Reading a nanobody interface with a heavy-metal-associated domain

The target is a heavy-metal-associated domain-containing protein from Cytobacillus, and the sequence used here may be just one domain of it. The binder is a 120-residue nanobody.

Target sequence: MSETTLHIKGMTCEKCVEAIENSLLAINGVERALVDLNEETAVVQYDQNQVKEQQLKDAVQNTGYQLGQ

Starting nanobody: QVQLQESGGGLVQAGGSLRLSCAASGSTDYSNYAGWYRQAPGKEREQVAGIGRNGNTDYADSVKGRFTISRDNDTVYLQMNSLKPEDTAVYYCAAAFRDSSRSGWRSRYWGQGTQVTVSS

The two are predicted to dock like this:
Amino acid sequence: MSETTLHIKGMTCEKCVEAIENSLLAINGVERALVDLNEETAVVQYDQNQVKEQQLKDAVQNTGYQLGQ
Amino acid sequence: QVQLQESGGGLVQAGGSLRLSCAASGSTDYSNYAGWYRQAPGKEREQVAGIGRNGNTDYADSVKGRFTISRDNDTVYLQMNSLKPEDTAVYYCAAAFRDSSRSGWRSRYWGQGTQVTVSS
């Protein structure tokens, strides 16, 4: 089980939190996610044998948000 | 604390239909993503269908046009029509809820699984 922190630009609303968390959790092998509006981050716990970090990044970008540093 | 319980599995002839149900208890957050997954012997678990808060649905190509996911507040359904032997698998429901014991993390919860067997 691995954990990564994704930085998300321009996240300003509570509905964005749910959209991002749900997009991440739709990936088989993602166990839990926590988006923090104030930190502009998503912390994701996932099985590295099933999921690559690029899939997590793609999922966030598909919601319409860009990743930051 | 959150528990998912599947029902509706069984043995069916090819071309037949089954309807799976998944009930959630222990959470009031009904706006979670929910989905049906399956695992055949010797294969990895795969997503079959998903449904989001806004009612948007998604399906694996192998079941498009035959399976329909739906939900009614506390219950998620999978209507499986025109069943084929290759649909034989253990079917799991999964949903993501706020975990009150883990500082508000949205966590995936799984049911125990229900066997679906399609005979030719």
């Amino acid at each position: 089980m691995s954990e990564t922190t994704l930085h998300i630009k321009g996240m300003t609303c509570e509905k964005c939190v749910e959209a991002i968390e749900n997009s991440l959790l739709a990936i088989n092998g993602v166990e839990r996610a926590l988006v923090d509006l104030n930190e502009e981050t998503a912390v994701v716990q996932y099985d590295q044998n099933q999921v690559k970090e690029q899939q997590l990044k793609d999922a966030v970008q598909n919601t319409g948000y860009q990743l930051g540093q | 604390q959150v528990q998912l319980q599947e029902s509706g599995g069984g043995l069916v002839q090819a071309g037949g239909s089954l309807r799976l149900s998944c009930a959630a208890s222990g959470s009031t957050d009904y706006s979670n993503y929910a989905g049906w997954y399956r695992q055949a012997p010797g294969k990895e678990r795969e997503q079959v269908a998903g449904i989001g808060r806004n009612g948007n649905t998604d399906y694996a190509d192998s079941v498009k046009g035959r399976f329909t996911i739906s939900r009614d507040n506390d219950t998620v359904y999978l209507q499986m029509n025109s069943l084929k032997p290759e649909d034989t698998a253990v079917y799991y429901c999964a949903a993501a809820f706020r975990d009150s014991s883990r500082s508000g993390w949205r966590s995936r919860y799984w049911g125990q699984g229900t066997q679906v067997t399609v005979s030719s």

The site spans a target helix bearing Glu18, Glu21, Asn22, Leu25 and Ala26, the loop from Ile27 to Val30, and strands that include Glu31 to Leu34, Val43 and Gln45. Residues are numbered sequentially along each chain, not by an antibody scheme. Every structure and outcome here comes from computer modelling, with no laboratory measurement behind it. Each variant mutates the working design, meaning the best nanobody so far, and is compared with it.

1. The starting nanobody has no reliably modelled position on the target. What does S107T, which adds a methyl group in CDR3, do? Prediction: binding is essentially unchanged. Threonine keeps serine's hydroxyl, but neither version docks convincingly, so there are no contacts to compare. The working design keeps Ser107.

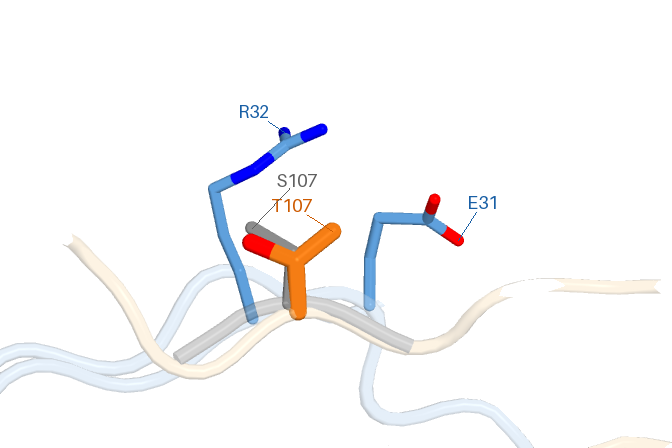
S107T near target Glu31 and Arg32, with the old side chain in gray, the new one in orange and target residues in blue. The close-ups each come from a single predicted structure, whose polar contacts are dashed; the discussion ignores those that don't recur across predictions.

2. What follows from R102N/R106E, which replaces two CDR3 arginines with a neutral and an acidic residue? Prediction: the pair diminishes binding. The loop becomes more negative, which might suit a site with several glutamates poorly. With the pose still uncertain, that is only a guess, and neither mutation can be singled out. Both are dropped.

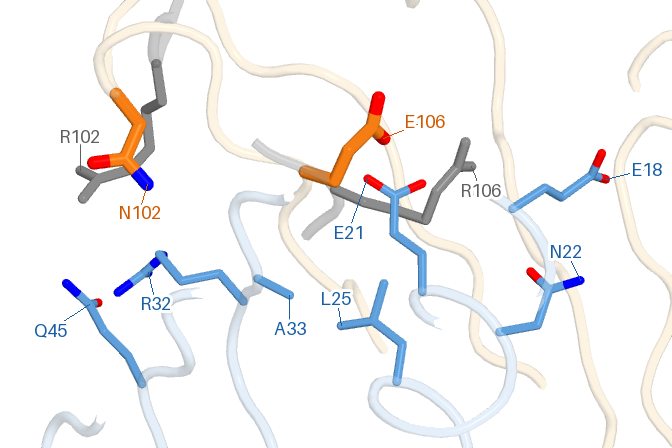
R102N/R106E with target Glu18, Glu21, Asn22, Leu25, Arg32, Ala33 and Gln45.

3. How does S31Y/R102H fare, with an aromatic ring added to both CDR1 and CDR3? Prediction: binding is diminished. No dependable pose emerges, so contacts cannot explain the loss or divide it between the mutations. The starting sequence remains the working design.

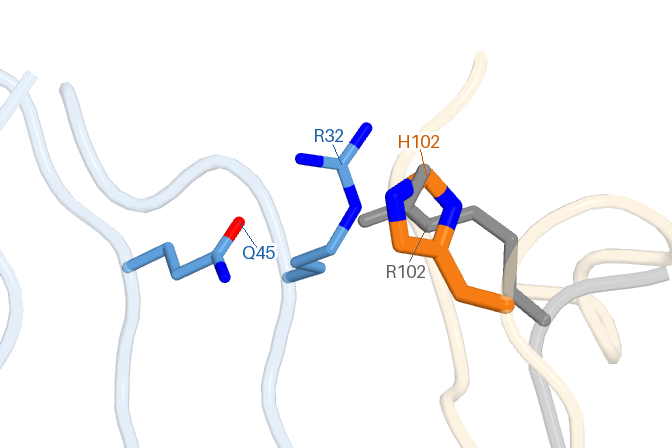
The R102H mutation beside target Arg32 and Gln45.

4. What is the effect of Y33F, which removes a hydroxyl from CDR1? Prediction: binding stays about level. The ring survives, but with both versions lacking a settled pose, this says little about the hydroxyl's role in a formed interface. Tyr33 stays.

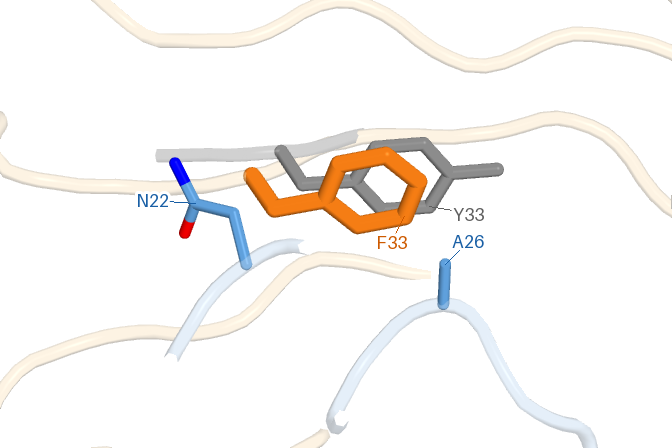
Y33F near target Asn22 and Ala26.

5. What happens with S107L in CDR3? Prediction: this mutation diminishes binding. Leucine is larger than serine or threonine and lacks their hydroxyl, so the position may prefer a small polar residue. No trustworthy contacts are available to check that inference, and leucine is not kept.

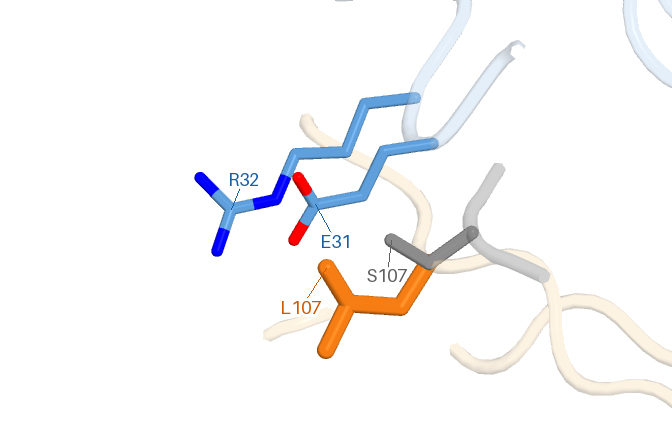
S107L beside target Glu31 and Arg32.

6. How does R106W, exchanging a CDR3 charge for an indole ring, compare? Prediction: it boosts binding. A credible pose now appears, in which Trp106 lies against target Glu21 and Leu25, hydrogen-bonds to Glu21, and makes a backbone-to-backbone hydrogen bond with target Ala33. Tryptophan offers a broad nonpolar face and an NH donor, a plausible match for a leucine next to a carboxylate. R106W enters the working design.

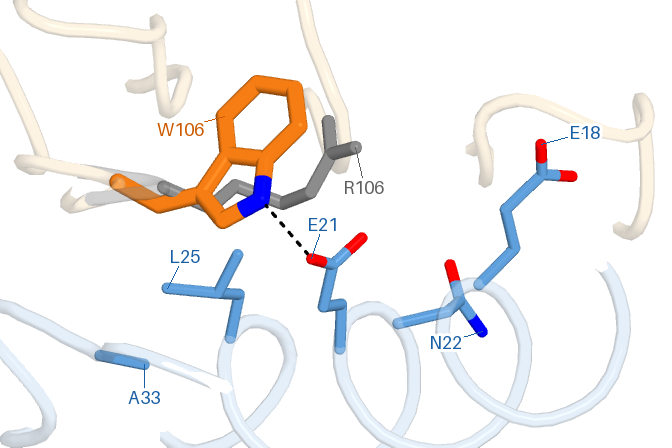
R106W with target Glu18, Glu21, Asn22, Leu25 and Ala33.

7. What does R108W, the same substitution two places along CDR3, produce? Prediction: binding is greatly diminished. In the working design, Arg108 hydrogen-bonds to the backbone of target Leu25 and Ile27, rests against target Glu31, and pairs with the Glu31 backbone. With tryptophan, the model no longer places the nanobody reliably. Backbone carbonyls at the end of a helix welcome a positive donor, a role that a rigid, neutral indole probably cannot fill. Arg108 is retained.

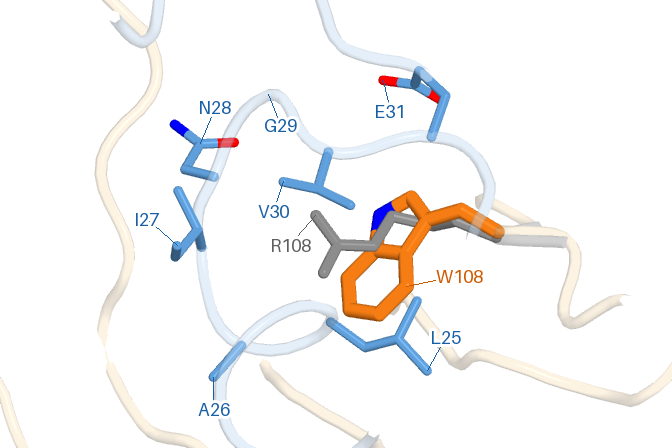
R108W overlaid on the earlier design's pose, with target residues Leu25 through Glu31.

8. And R108K at the same position? Prediction: lysine boosts binding by a large margin. Lys108 keeps the hydrogen bonds to the target backbone at Leu25, Ile27 and Glu31, and adds one at Val30, though it no longer packs against Glu31. Nanobody framework residue Tyr37 also gains a hydrogen bond to the backbone of target Ala26, while CDR1 Asn32 loses its packing on target Leu25. A compact ammonium group seems to fit this cluster of carbonyls better than arginine's wide, flat guanidinium. The working design now carries R106W/R108K.

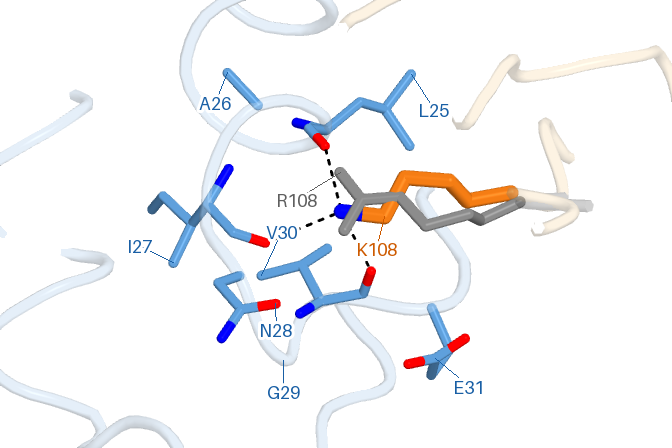
R108K and the target segment from Leu25 to Glu31.

9. What comes of W105M, which puts a flexible chain in place of a CDR3 ring? Prediction: there is little change in binding. Met105 covers the same target residues as Trp105, namely Arg32, Ala33, Leu34, Val43 and Gln45. Nanobody Arg102 and Ser107 gain packing against target Arg32, while nanobody Asp99 loses its salt bridge to it. A sizeable hydrophobic side chain appears to be enough for this patch, aromatic or not. With no clear gain, Trp105 stays.

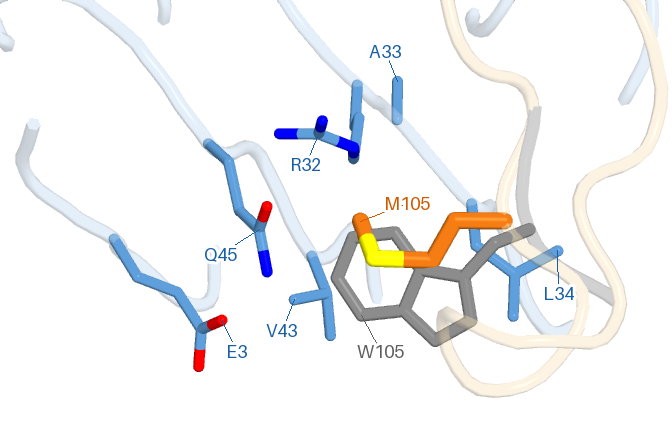
W105M with target Glu3, Arg32, Ala33, Leu34, Val43 and Gln45.

10. How does the design respond to Y33G, which removes a CDR1 side chain? Prediction: binding is sharply diminished. Tyr33 sits against target Leu25 and Ala26, whereas glycine merely grazes target Asn22. Elsewhere, nanobody Arg102 gains a hydrogen bond to target Gln45, but Arg45 loses its bond to target Asn28, and Asp99 and Ser107 lose theirs to target Arg32. Uncovering the nonpolar part of the helix probably unsettles the wider interface. The mutation is discarded.

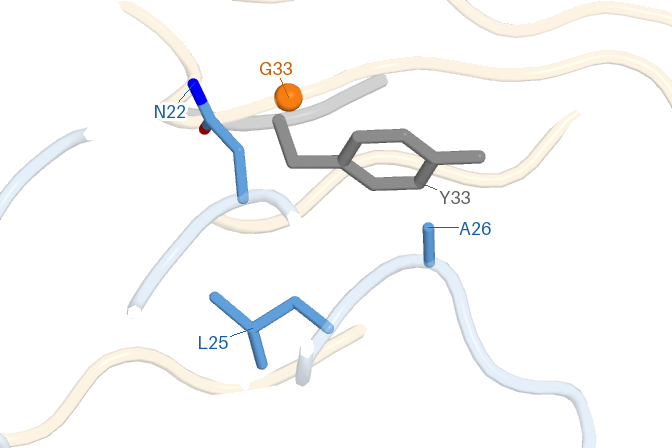
Y33G facing target Asn22, Leu25 and Ala26.

11. What about Y33W/G52Y, which enlarges one residue in CDR1 and one in CDR2? Prediction: together they greatly diminish binding. Trp33 keeps contact with target Ala26 but trades Leu25 for Asn22. Tyr52 also presses on Asn22, which Gly52 only brushes. Nanobody Ser107 loses its hydrogen bond to target Arg32, although Arg102 gains one to target Gln45 and Lys108 gains packing on target Leu25. Two large rings may crowd the helix, but their effects cannot be separated here. Neither is kept.

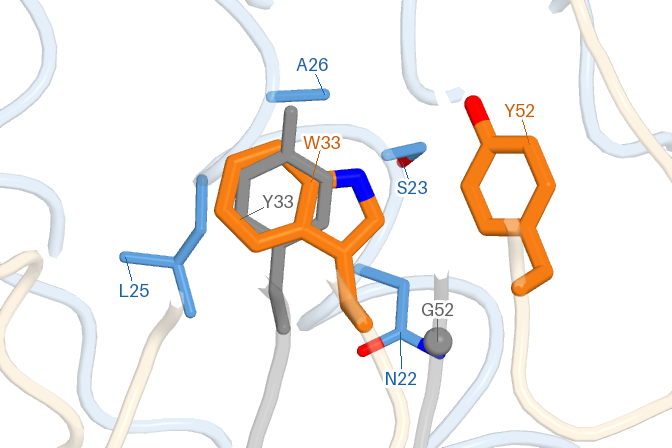
Y33W/G52Y with target Asn22, Ser23, Leu25 and Ala26.

12. What does G52K do as a single CDR2 mutation? Prediction: it diminishes binding severely. Lys52 packs against target Asn22, and its nanobody neighbour Arg53 loses a salt bridge to target Glu18. Positive charge might seem suited to an acidic helix, but the added bulk may push CDR2 out of place, or the loop may need glycine's backbone freedom. Gly52 remains.

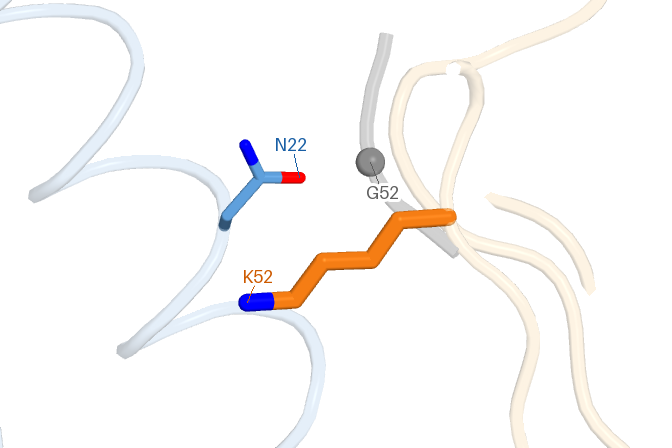
G52K next to target Asn22.

13. What is the result of G104N, replacing a glycine in CDR3? Prediction: binding is about the same. Gly104 has only glancing contact with target Ala33 and Leu34, and Asn104 just skims Leu34. This position seems to have room for an amide but no useful partner for it. The working design is unchanged.

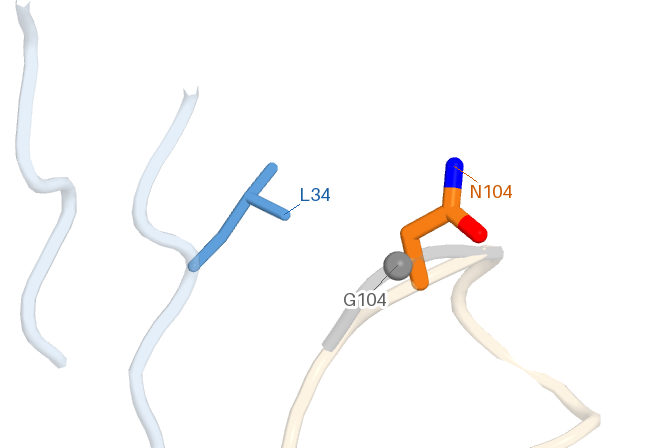
G104N next to target Leu34.

14. How does W105N, placing that same amide one residue later, turn out? Prediction: binding is heavily diminished. Trp105 spreads over target Arg32 to Leu34, Val43 and Gln45, but with asparagine the complex has no dependable pose. Since methionine is tolerated, the likely problem is that asparagine is too short and polar to cover the strand surface. Trp105 is retained.

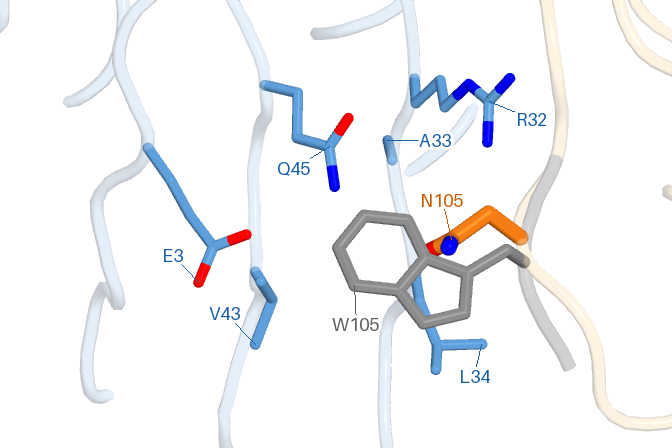
W105N with target Glu3, Arg32, Ala33, Leu34, Val43 and Gln45.

15. What happens when CDR2 takes a small branched residue through G52V? Prediction: valine diminishes binding, though less than lysine does. Val52 turns glycine's light touch on target Asn22 into packing, while nanobody Asp99 and Ser107 lose their salt bridge and hydrogen bond, respectively, to target Arg32. Even modest bulk here may shift the nanobody enough to disturb CDR3. Glycine stays.

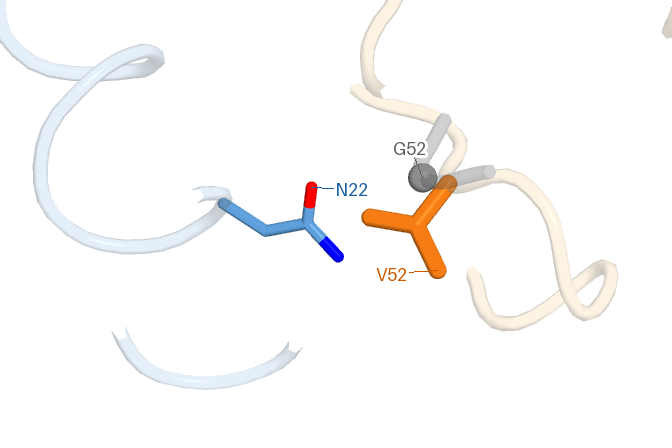
G52V beside target Asn22.

16. How does the CDR3 pair R102L/S107T perform? Prediction: it boosts binding. Arg102 holds a positive charge close to target Arg32, and Leu102 removes that charge without making a lasting contact of its own. Thr107 preserves serine's hydrogen bond to Arg32 and adds packing against it, although the salt bridge from nanobody Asp99 disappears. Less repulsion and a closer fit could both contribute. S107T has been tried alone only in the poorly docked starting design, so the credit cannot be divided. Both mutations join the working design.

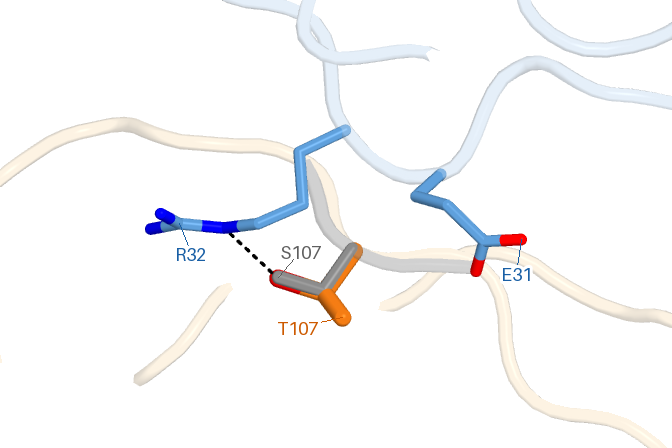
The S107T mutation with target Glu31 and Arg32.

17. What follows from G52Y/N54D, adding a ring and a negative charge to CDR2? Prediction: binding is greatly diminished. Tyr52 packs on target Asn22, while Asp54 gives up the faint contacts of Asn54 with target Glu18 and Asn22. Nanobody Arg53 loses its salt bridge to target Glu21, although Asn32 gains a hydrogen bond to target Asn22 and Tyr37 gains packing on target Asn28. Crowding at position 52 and an acid near the target's glutamates are both plausible causes. The pair is dropped.

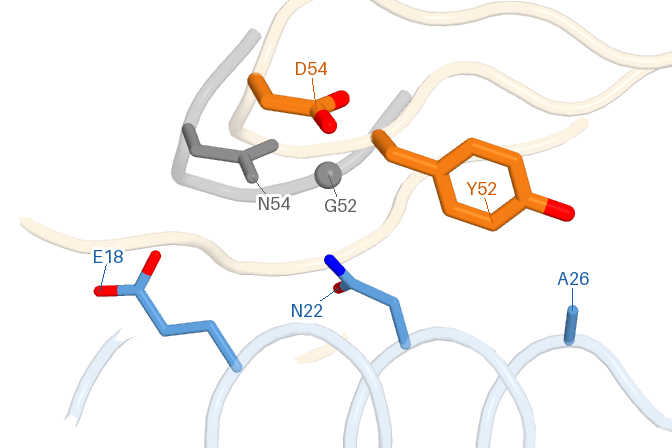
G52Y/N54D with target Glu18, Asn22 and Ala26.

18. What does S31P/G52Y do, pairing a CDR1 proline with the CDR2 tyrosine? Prediction: this combination strongly diminishes binding. Neither serine nor proline at position 31 holds a contact with the target. Tyr52 again lies against target Asn22, and nanobody Arg53 again loses its salt bridge to target Glu21. Proline could alter CDR1, and G52Y is never tested alone, but the losses with lysine and valine suggest that a side chain at position 52 is part of the problem. Neither mutation is carried forward.

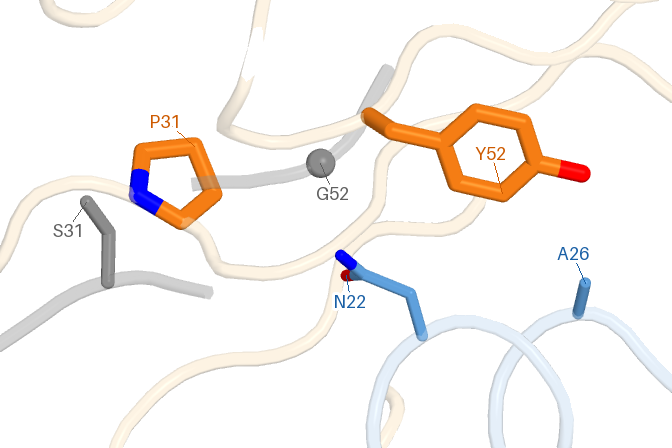
S31P/G52Y with target Asn22 and Ala26.

The best design overall is variant 16, which carries R102L/R106W/S107T/R108K. It has a confidently modelled interface and is predicted to bind far better than the starting nanobody.

Final nanobody: QVQLQESGGGLVQAGGSLRLSCAASGSTDYSNYAGWYRQAPGKEREQVAGIGRNGNTDYADSVKGRFTISRDNDTVYLQMNSLKPEDTAVYYCAAAFRDSSLSGWWTKYWGQGTQVTVSS

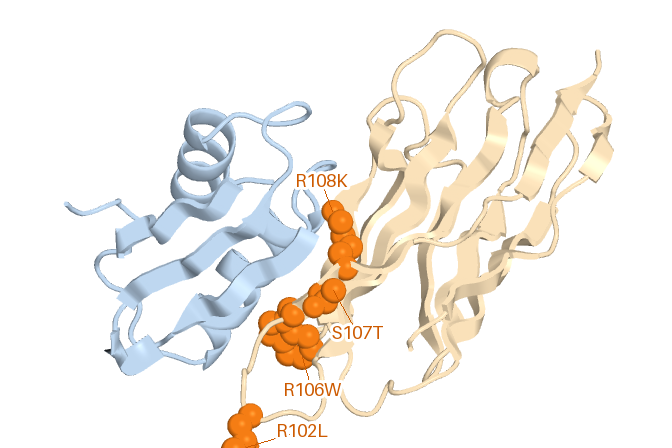
The whole final complex, with the target in pale blue, the nanobody in pale orange and the side chains that differ from the start as orange spheres.

For this target, the predictions favor an interface built around nanobody positions 105 to 108. Position 105 needs a large hydrophobic residue, tryptophan or methionine, over the strands near target Leu34 and Val43. Tryptophan suits position 106, where it covers target Leu25 and hydrogen-bonds to Glu21. Lysine is the preferred residue at 108, donating hydrogen bonds to the target backbone at Leu25, Ile27 and Val30. Beside target Arg32, the favored pairing is threonine at 107 with an uncharged leucine at 102.

Around this core, the models favor keeping nanobody Tyr33 against target Leu25 and Ala26, and Gly52 opposite target Asn22. Further support comes from nanobody Asn32 and Arg53 at target Glu21, Ala96 at target Leu25, and the framework residues Tyr37 and Arg45 at target Ala26 and Asn28, though none of these is mutated to test its role. The predictions argue against adding bulk at 52, removing the side chain at 33, placing a short polar residue at 105, or putting a large aromatic ring at 108.